The binder covers a surface of small nuclear ribonucleoprotein E made up of a helix near the N-terminus, a strand near the C-terminus and the turns beside them.

Target sequence: MSGRVQKVMIPPINFIFKLLQQHTPVSIWLFEQTDIRLQGQIRGFDEFMNIVLDDAVQVDAKNNKRELGRILLKGDNITLIQAI

Starting minibinder, 93 residues: SPNIELDFKKYPGLGELLANFVKVGKQGLSADEIVEKAKEFVREQAKKGKKKEIKEAIEYLKLLPEKMEDKDNPDIKFMRKLVDELLKEIDKQ

Modelled complex:
């Protein structure tokens, strides 16, 4: 039986990815834009913490929702990622 | 219920640590090589005067495996090993 250890390019990324995927969707708080939050499923991220968010929904403070589909979030704009 | 969070504002070293994990994870390395590369990163951050913030980020990551539903998962076990090795390394700096 081969374990995941032999395909080791993934283990640290896989742990972080599984952590976030365990509680889909996520809510993402933005650095300088606190009037909205983004919710969706994380499909992937890169070494700059840019994130592809699927089925993304923009939610404002009054709970108004706008569907955005698949979007790319630049890592510099992300303050917090929260499983919901 | 408890929420799982990655709070990059509270833990400013967390973003760089996770970015390094992504970069190293793409290199097709063995588990031991990944640990050694992560140690190199931690040493580099300490030399840049970022020891405290990187240590706090590692300590935060230590808590996350305990929130996972499948604690016997090999990825979770590897993460515990990695975190322990990084704490040992940063404490040498």
């Amino acid at each position: 039986m081969s374990g995941r250890v032999q395909k080791v390019m993934i283990p640290p990324i896989n742990f972080i990815f599984k952590l976030l995927q365990q509680h889909t969707p996520v809510s993402i708080w933005l650095f300088e834009q606190t009037d909205i939050r983004l919710q969706g499923q994380i499909r992937g991220f890169d070494e700059f913490m840019n994130i592809v968010l699927d089925d993304a929904v923009q939610v404002d403070a009054k709970n108004n929702k706008r569907e955005l589909g698949r979007i790319l979030l630049k890592g510099d704009n992300i303050t917090l990622i929260q499983a919901i | 219920s408890p929420n799982i969070e990655l709070d990059f504002k509270k833990y400013p070293g967390l973003g760089e640590l996770l970015a390094n994990f992504v970069k190293v994870g793409k290199q097709g390395l063995s588990a031991d090589e990944i640990v050694e590369k992560a140690k190199e990163f931690v040493r580099e951050q300490a030399k840049k005067g970022k020891k405290k913030e990187i240590k706090e980020a590692i300590e935060y990551l230590k808590l996350l495996p305990e929130k996972m539903e499948d604690k016997d998962n090999p990825d979770i076990k590897f993460m515990r090993k990695l975190v322990d090795e990084l704490l040992k390394e940063i404490d040498k700096q």

All structures and binding effects here are computed rather than measured. Each mutant carries swaps in the binder and is compared with the incumbent, the best design so far.

## Mutant 1

Q: Is the Asp7 to Val mutant predicted to bind more strongly or more weakly than the starting design?

A: More weakly. Asp7, on the binder's strand, lies against target Leu80. Valine usually suits strands, but this mutant cannot be placed reliably on the target, so contacts cannot explain the loss.

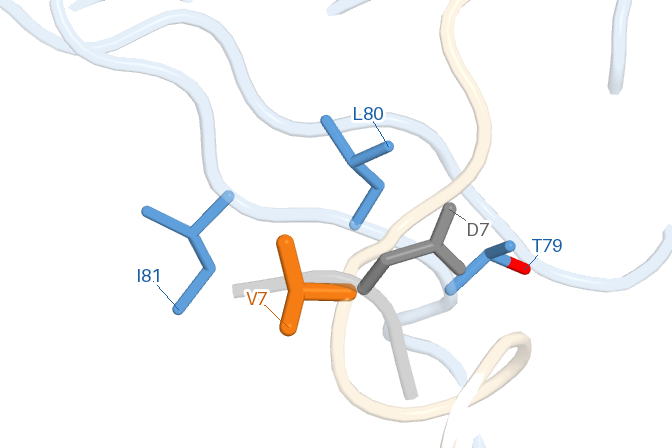
Asp7 to Val, overlaid on the earlier pose near target Thr79, Leu80 and Ile81, with the old side chain gray, the new one orange and target residues blue. Each close-up shows one of several predicted models, with close polar atoms joined by dashes; a bond that most other predictions lack is treated as absent in the text.

## Mutant 2

Q: Do Gly15 to Arg and Leu29 to Trp together impair predicted binding?

A: No, they improve it, and both are kept. In the binder's first helix, Gly15 only grazes target Met49. Arginine rests against target Met49 and Gly75 and hydrogen-bonds to the target backbone at Gly75 and Ile78. The binder's loop residue Trp29 finds no lasting contact, so arginine is the likelier contributor, though this pair cannot separate them.

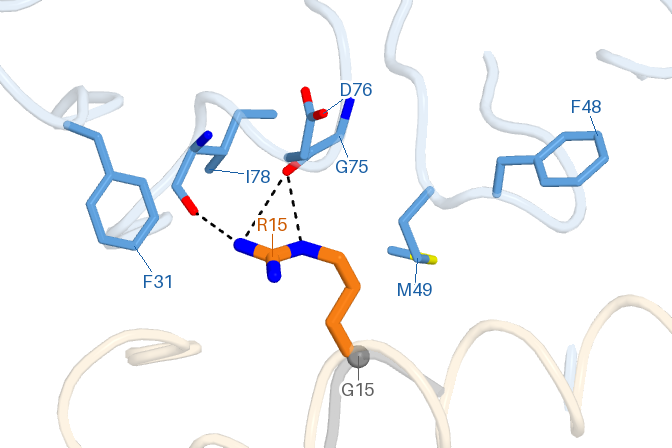
Gly15 to Arg, with target Met49, Gly75 and Ile78.

## Mutant 3

Q: Is modelled binding worse or better with Met79 to Leu?

A: Neither; it is about unchanged, and Met79 stays. From the fourth helix, methionine touches target Pro12 and Phe15. Leucine keeps only Phe15, which may be hydrophobic contact enough.

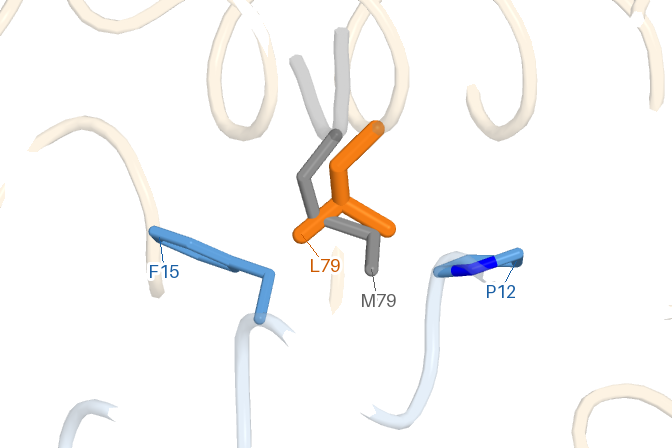
Met79 to Leu, with target Pro12 and Phe15.

## Mutant 4

Q: Is the Ile34 to Tyr mutant a stronger or weaker predicted binder than the incumbent?

A: Neither, about on par, so Ile34 remains. This second-helix residue skims target Pro12. Tyrosine meets that proline more fully, but binder Phe21 loses it, perhaps an even trade.

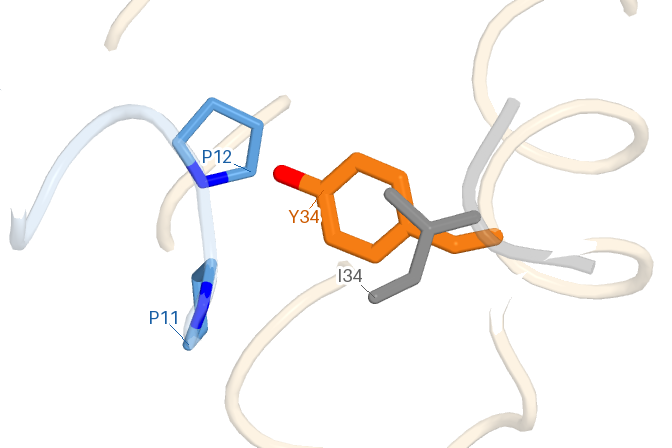
Ile34 to Tyr, with target Pro11 and Pro12.

## Mutant 5

Q: Does Arg15 to Pro impair computed binding?

A: Yes, and Arg15 is retained. Proline scarcely reaches target Met49 and cannot donate arginine's hydrogen bonds to target Gly75 and Ile78. This supports a role for arginine, although proline may also disturb the helix.

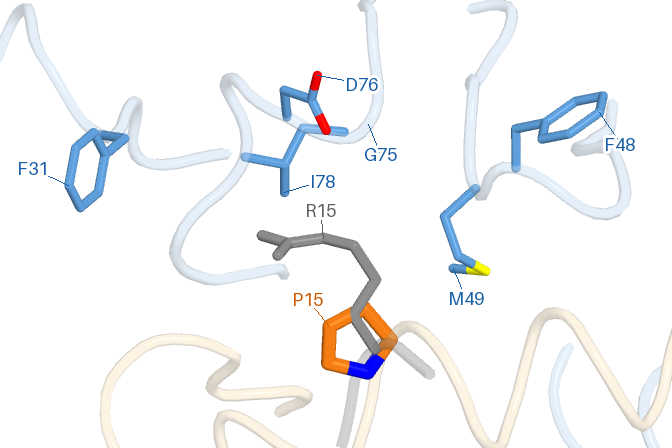
Arg15 to Pro, with target Met49, Gly75 and Ile78.

## Mutant 6

Q: Is predicted binding worse or better with Asn73 to Asp?

A: Better, and the swap joins the incumbent. Asn73, in a binder loop, only brushes target Lys18. Aspartate is similar in size but negatively charged, and the salt bridge it forms with that lysine probably explains the gain.

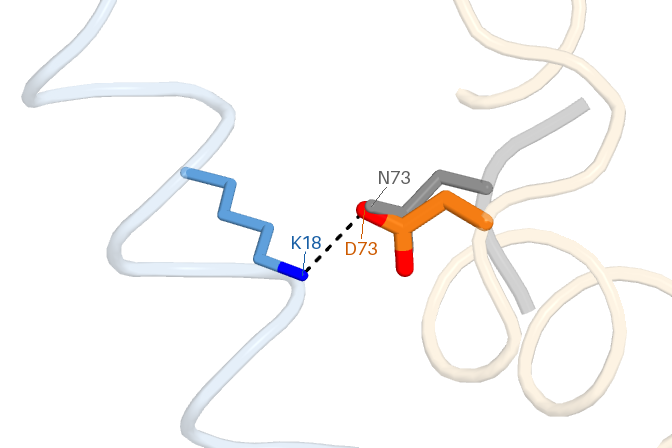
Asn73 to Asp, with target Lys18.

## Mutant 7

Q: With Pro2 to Trp and Ile76 to Phe, is the binder expected to be stronger or weaker?

A: Weaker, so neither is kept. Near the binder's N-terminus, position 2 moves from target Gln82 to Leu19, while position 76 in the fourth helix stays on target Phe15. Binder Leu6 and Leu18 lose target Leu20 and Ile16, respectively. The bulky rings may unsettle neighboring packing, but either swap could be responsible.

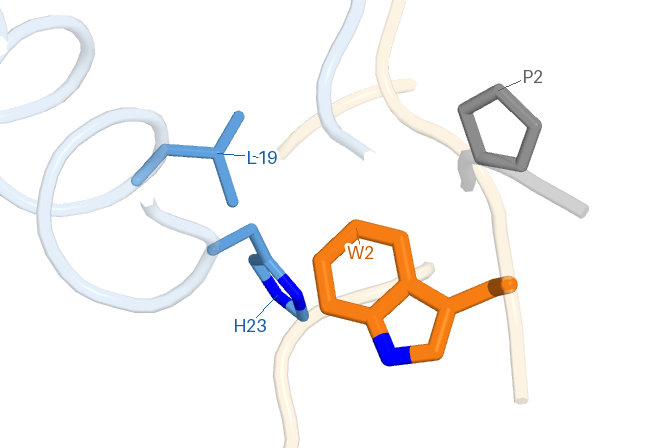
Pro2 to Trp, with the old binder overlaid on the new pose near target Leu19 and His23.

## Mutant 8

Q: Does Glu5 to Lys impair modelled binding?

A: No; it is left about intact, and Glu5 stays. On the binder's strand, glutamate touches target Leu80 and hydrogen-bonds to target Gln82. Lysine merely rests against Gln82, suggesting that neither that bond nor the negative charge matters much here.

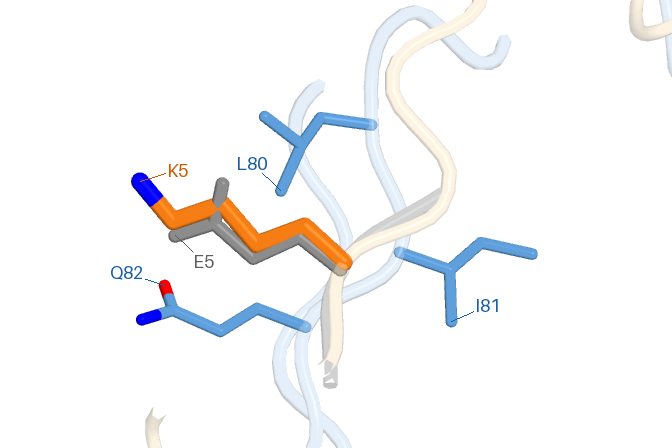
Glu5 to Lys, with target Leu80, Ile81 and Gln82.

## Mutant 9

Q: Is computed binding worse or better with Leu6 to Gln?

A: Far worse, and the swap is dropped. Binder Leu6 pairs its backbone with target Ile81 and nestles against target Leu20 and Ile81. The mutant has no dependable bound structure, but burying a polar amide among these hydrophobic residues would plausibly be costly.

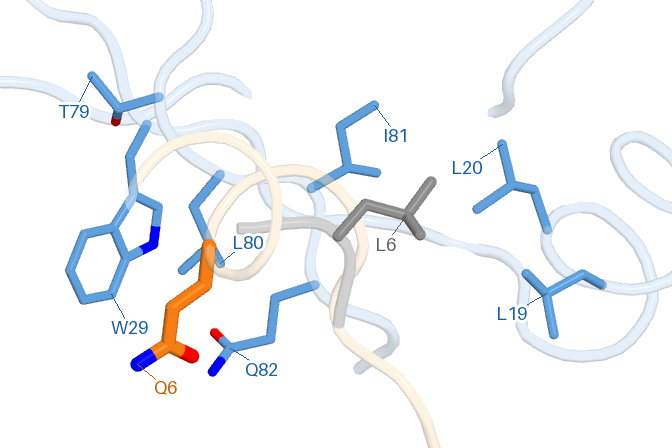
Leu6 to Gln, overlaid on the earlier pose near target Leu19, Leu20 and Ile81.

## Mutant 10

Q: Is the Leu18 to Phe mutant a stronger or weaker predicted binder than the incumbent?

A: Weaker, so Leu18 stays. Both side chains reach target Ile16 and Met49 from the first helix. With phenylalanine, however, binder Arg15 loses its packing against target Met49 and Gly75, suggesting that the ring crowds its neighbor.

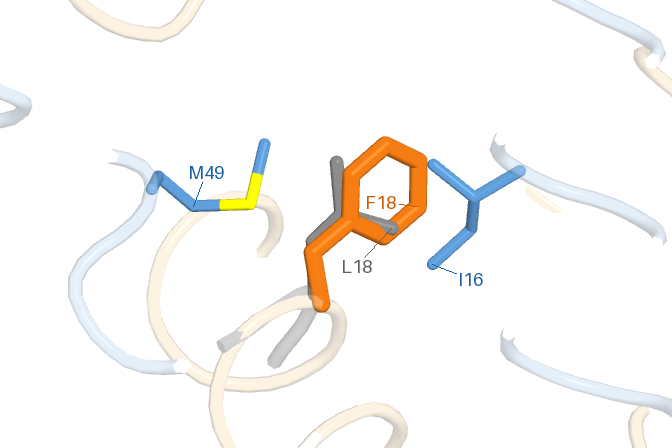
Leu18 to Phe, with target Ile16 and Met49.

## Mutant 11

Q: Is Leu6 to Ile expected to impair binding?

A: Yes, and leucine is retained. Isoleucine preserves the contact with target Leu20 and the backbone bond to target Ile81, but no longer packs against the latter. Taken with the glutamine result, this suggests that the site needs leucine's shape as well as its hydrophobicity.

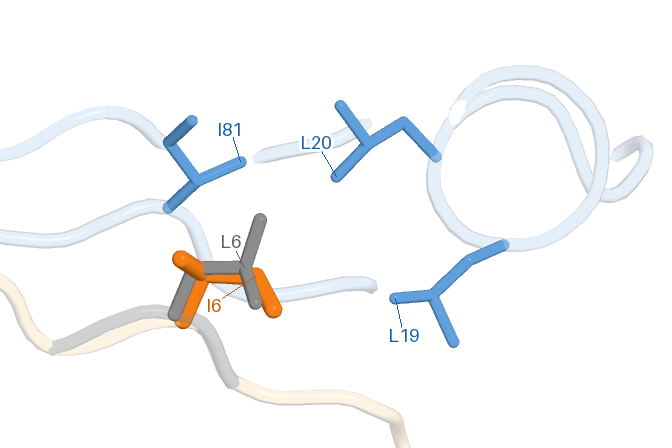
Leu6 to Ile, with target Leu19, Leu20 and Ile81.

## Mutant 12

Q: Is modelled binding worse or better with Pro2 to Val and Phe8 to Gln?

A: Far worse, and both are dropped. Just past the binder's strand, Phe8 covers target Ile78, Thr79 and Ile81 and pairs its backbone with Thr79. Glutamine holds no stable contact, and binder Leu6 loses its backbone bond too. Position 2 leaves target Gln82 for Leu19, His23 and a backbone bond with Ala83. Losing the ring may loosen the strand, though neither swap is tested alone.

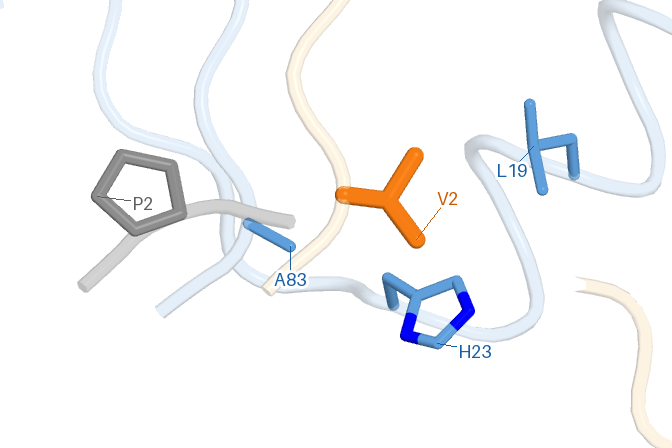
Pro2 to Val, with the old binder overlaid on the new pose near target Leu19, His23 and Ala83.

## Mutant 13

Q: Does Ala31 to Glu give a stronger or weaker predicted binder?

A: Stronger, and it becomes the incumbent. Ala31, in the second helix, has no consistent contact, whereas glutamate reaches target Pro11. No salt bridge appears, so length may matter more than charge.

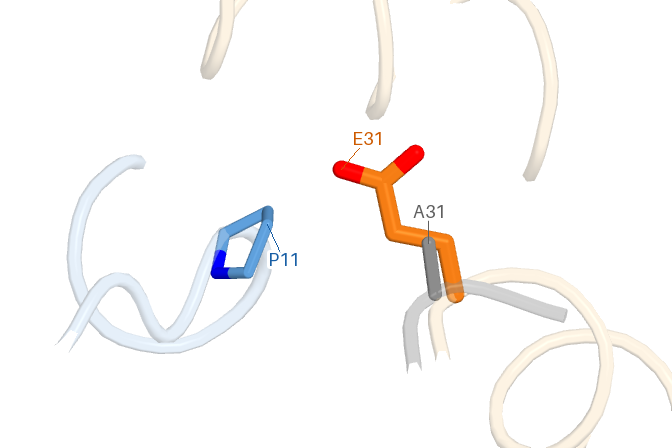
Ala31 to Glu, with target Pro11.

## Mutant 14

Q: Do Ala19 to Gly and Phe21 to Leu impair computed binding?

A: No, they improve it, and both carry forward. In the first helix, Ala19 touches target Phe48 and Phe21 touches target Pro12; their smaller replacements hardly meet the target. Elsewhere, binder Glu5 gains a hydrogen bond to target Gln22, and binder Leu64 gains contact with target Phe15. The binder may settle differently, but local contacts do not explain the gain, and neither swap can be credited alone.

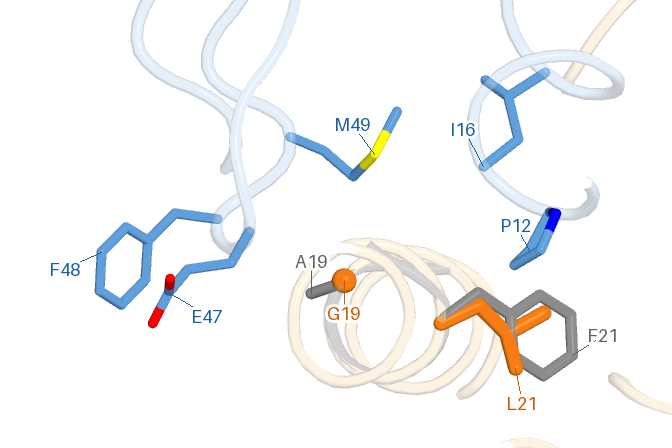
Ala19 to Gly and Phe21 to Leu, with target Pro12, Glu47, Phe48 and Met49.

## Mutant 15

Q: Is predicted binding worse or better with Val22 to Arg and Phe78 to His?

A: Far worse, so the incumbent stands. Val22, in the first helix, fits against target Ile13, Phe45, Asp46 and Glu47. Arginine keeps these partners and hydrogen-bonds to the Phe45 backbone, but may partly bury its charge. In the fourth helix, histidine gives up Phe78's hold on target Pro11 and Pro12 for target Ile10. Either change could account for the loss.

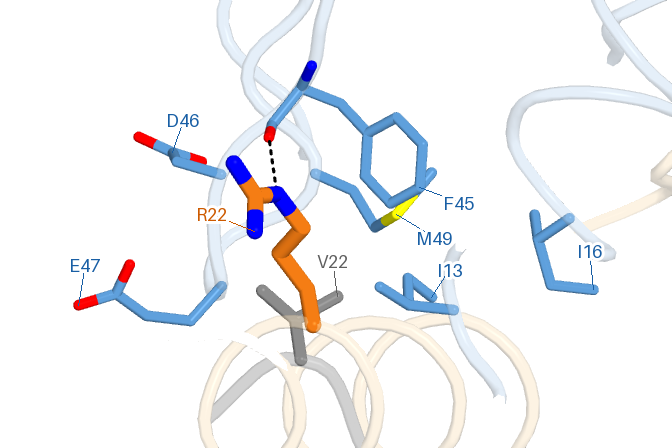
Val22 to Arg, with target Ile13, Phe45, Asp46 and Glu47.

## Mutant 16

Q: Is the Asp75 to Glu mutant expected to be a stronger or weaker binder?

A: Weaker, so Asp75 stays. From the fourth helix, both acids touch target Pro11 and Asn14 and form a salt bridge with target Lys18. Glutamate even adds a hydrogen bond to Asn14, so local contacts leave the result unexplained. Farther away, binder Glu5 and Leu6 lose target Gln22 and Leu19, respectively, hinting at a shifted fit.

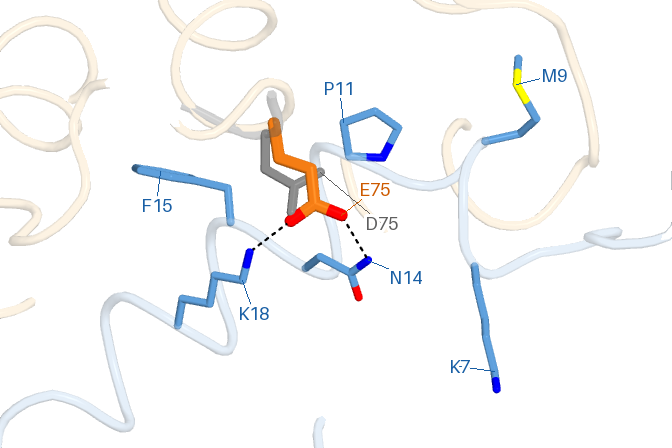
Asp75 to Glu, with target Pro11, Asn14 and Lys18.

## What the target wants

The best design is mutant 14, predicted to bind far better than the start. It carries Gly15 to Arg, Ala19 to Gly, Phe21 to Leu, Leu29 to Trp, Ala31 to Glu and Asn73 to Asp.

Final sequence: SPNIELDFKKYPGLRELLGNLVKVGKQGWSEDEIVEKAKEFVREQAKKGKKKEIKEAIEYLKLLPEKMEDKDDPDIKFMRKLVDELLKEIDKQ

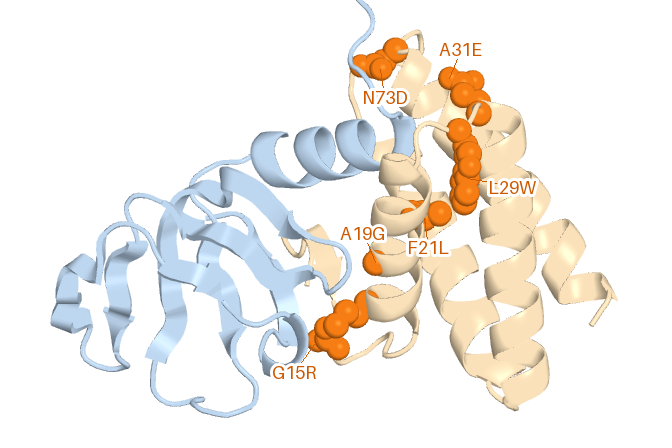
The final complex, with the target pale blue, the binder pale orange and side chains that differ from the start as orange spheres.

The predictions favor a binder strand paired with target Thr79 and Ile81, with leucine at 6, aspartate rather than valine at 7, and probably phenylalanine at 8. In the first helix, they favor arginine at 15 to reach the target backbone, leucine at 18, and the smaller pair Gly19 and Leu21. Along the target's helix, they favor binder Glu31 against target Pro11 and short acids at 73 and 75 around target Lys18.

Binder positions 5, 34 and 79 tolerate the alternatives tried. The predictions argue against glutamine or isoleucine at 6, proline at 15 and phenylalanine at 18. Less certainly, because the swaps come in pairs, they discourage polar replacements at 8, 22 and 78 and large rings at 2 and 76.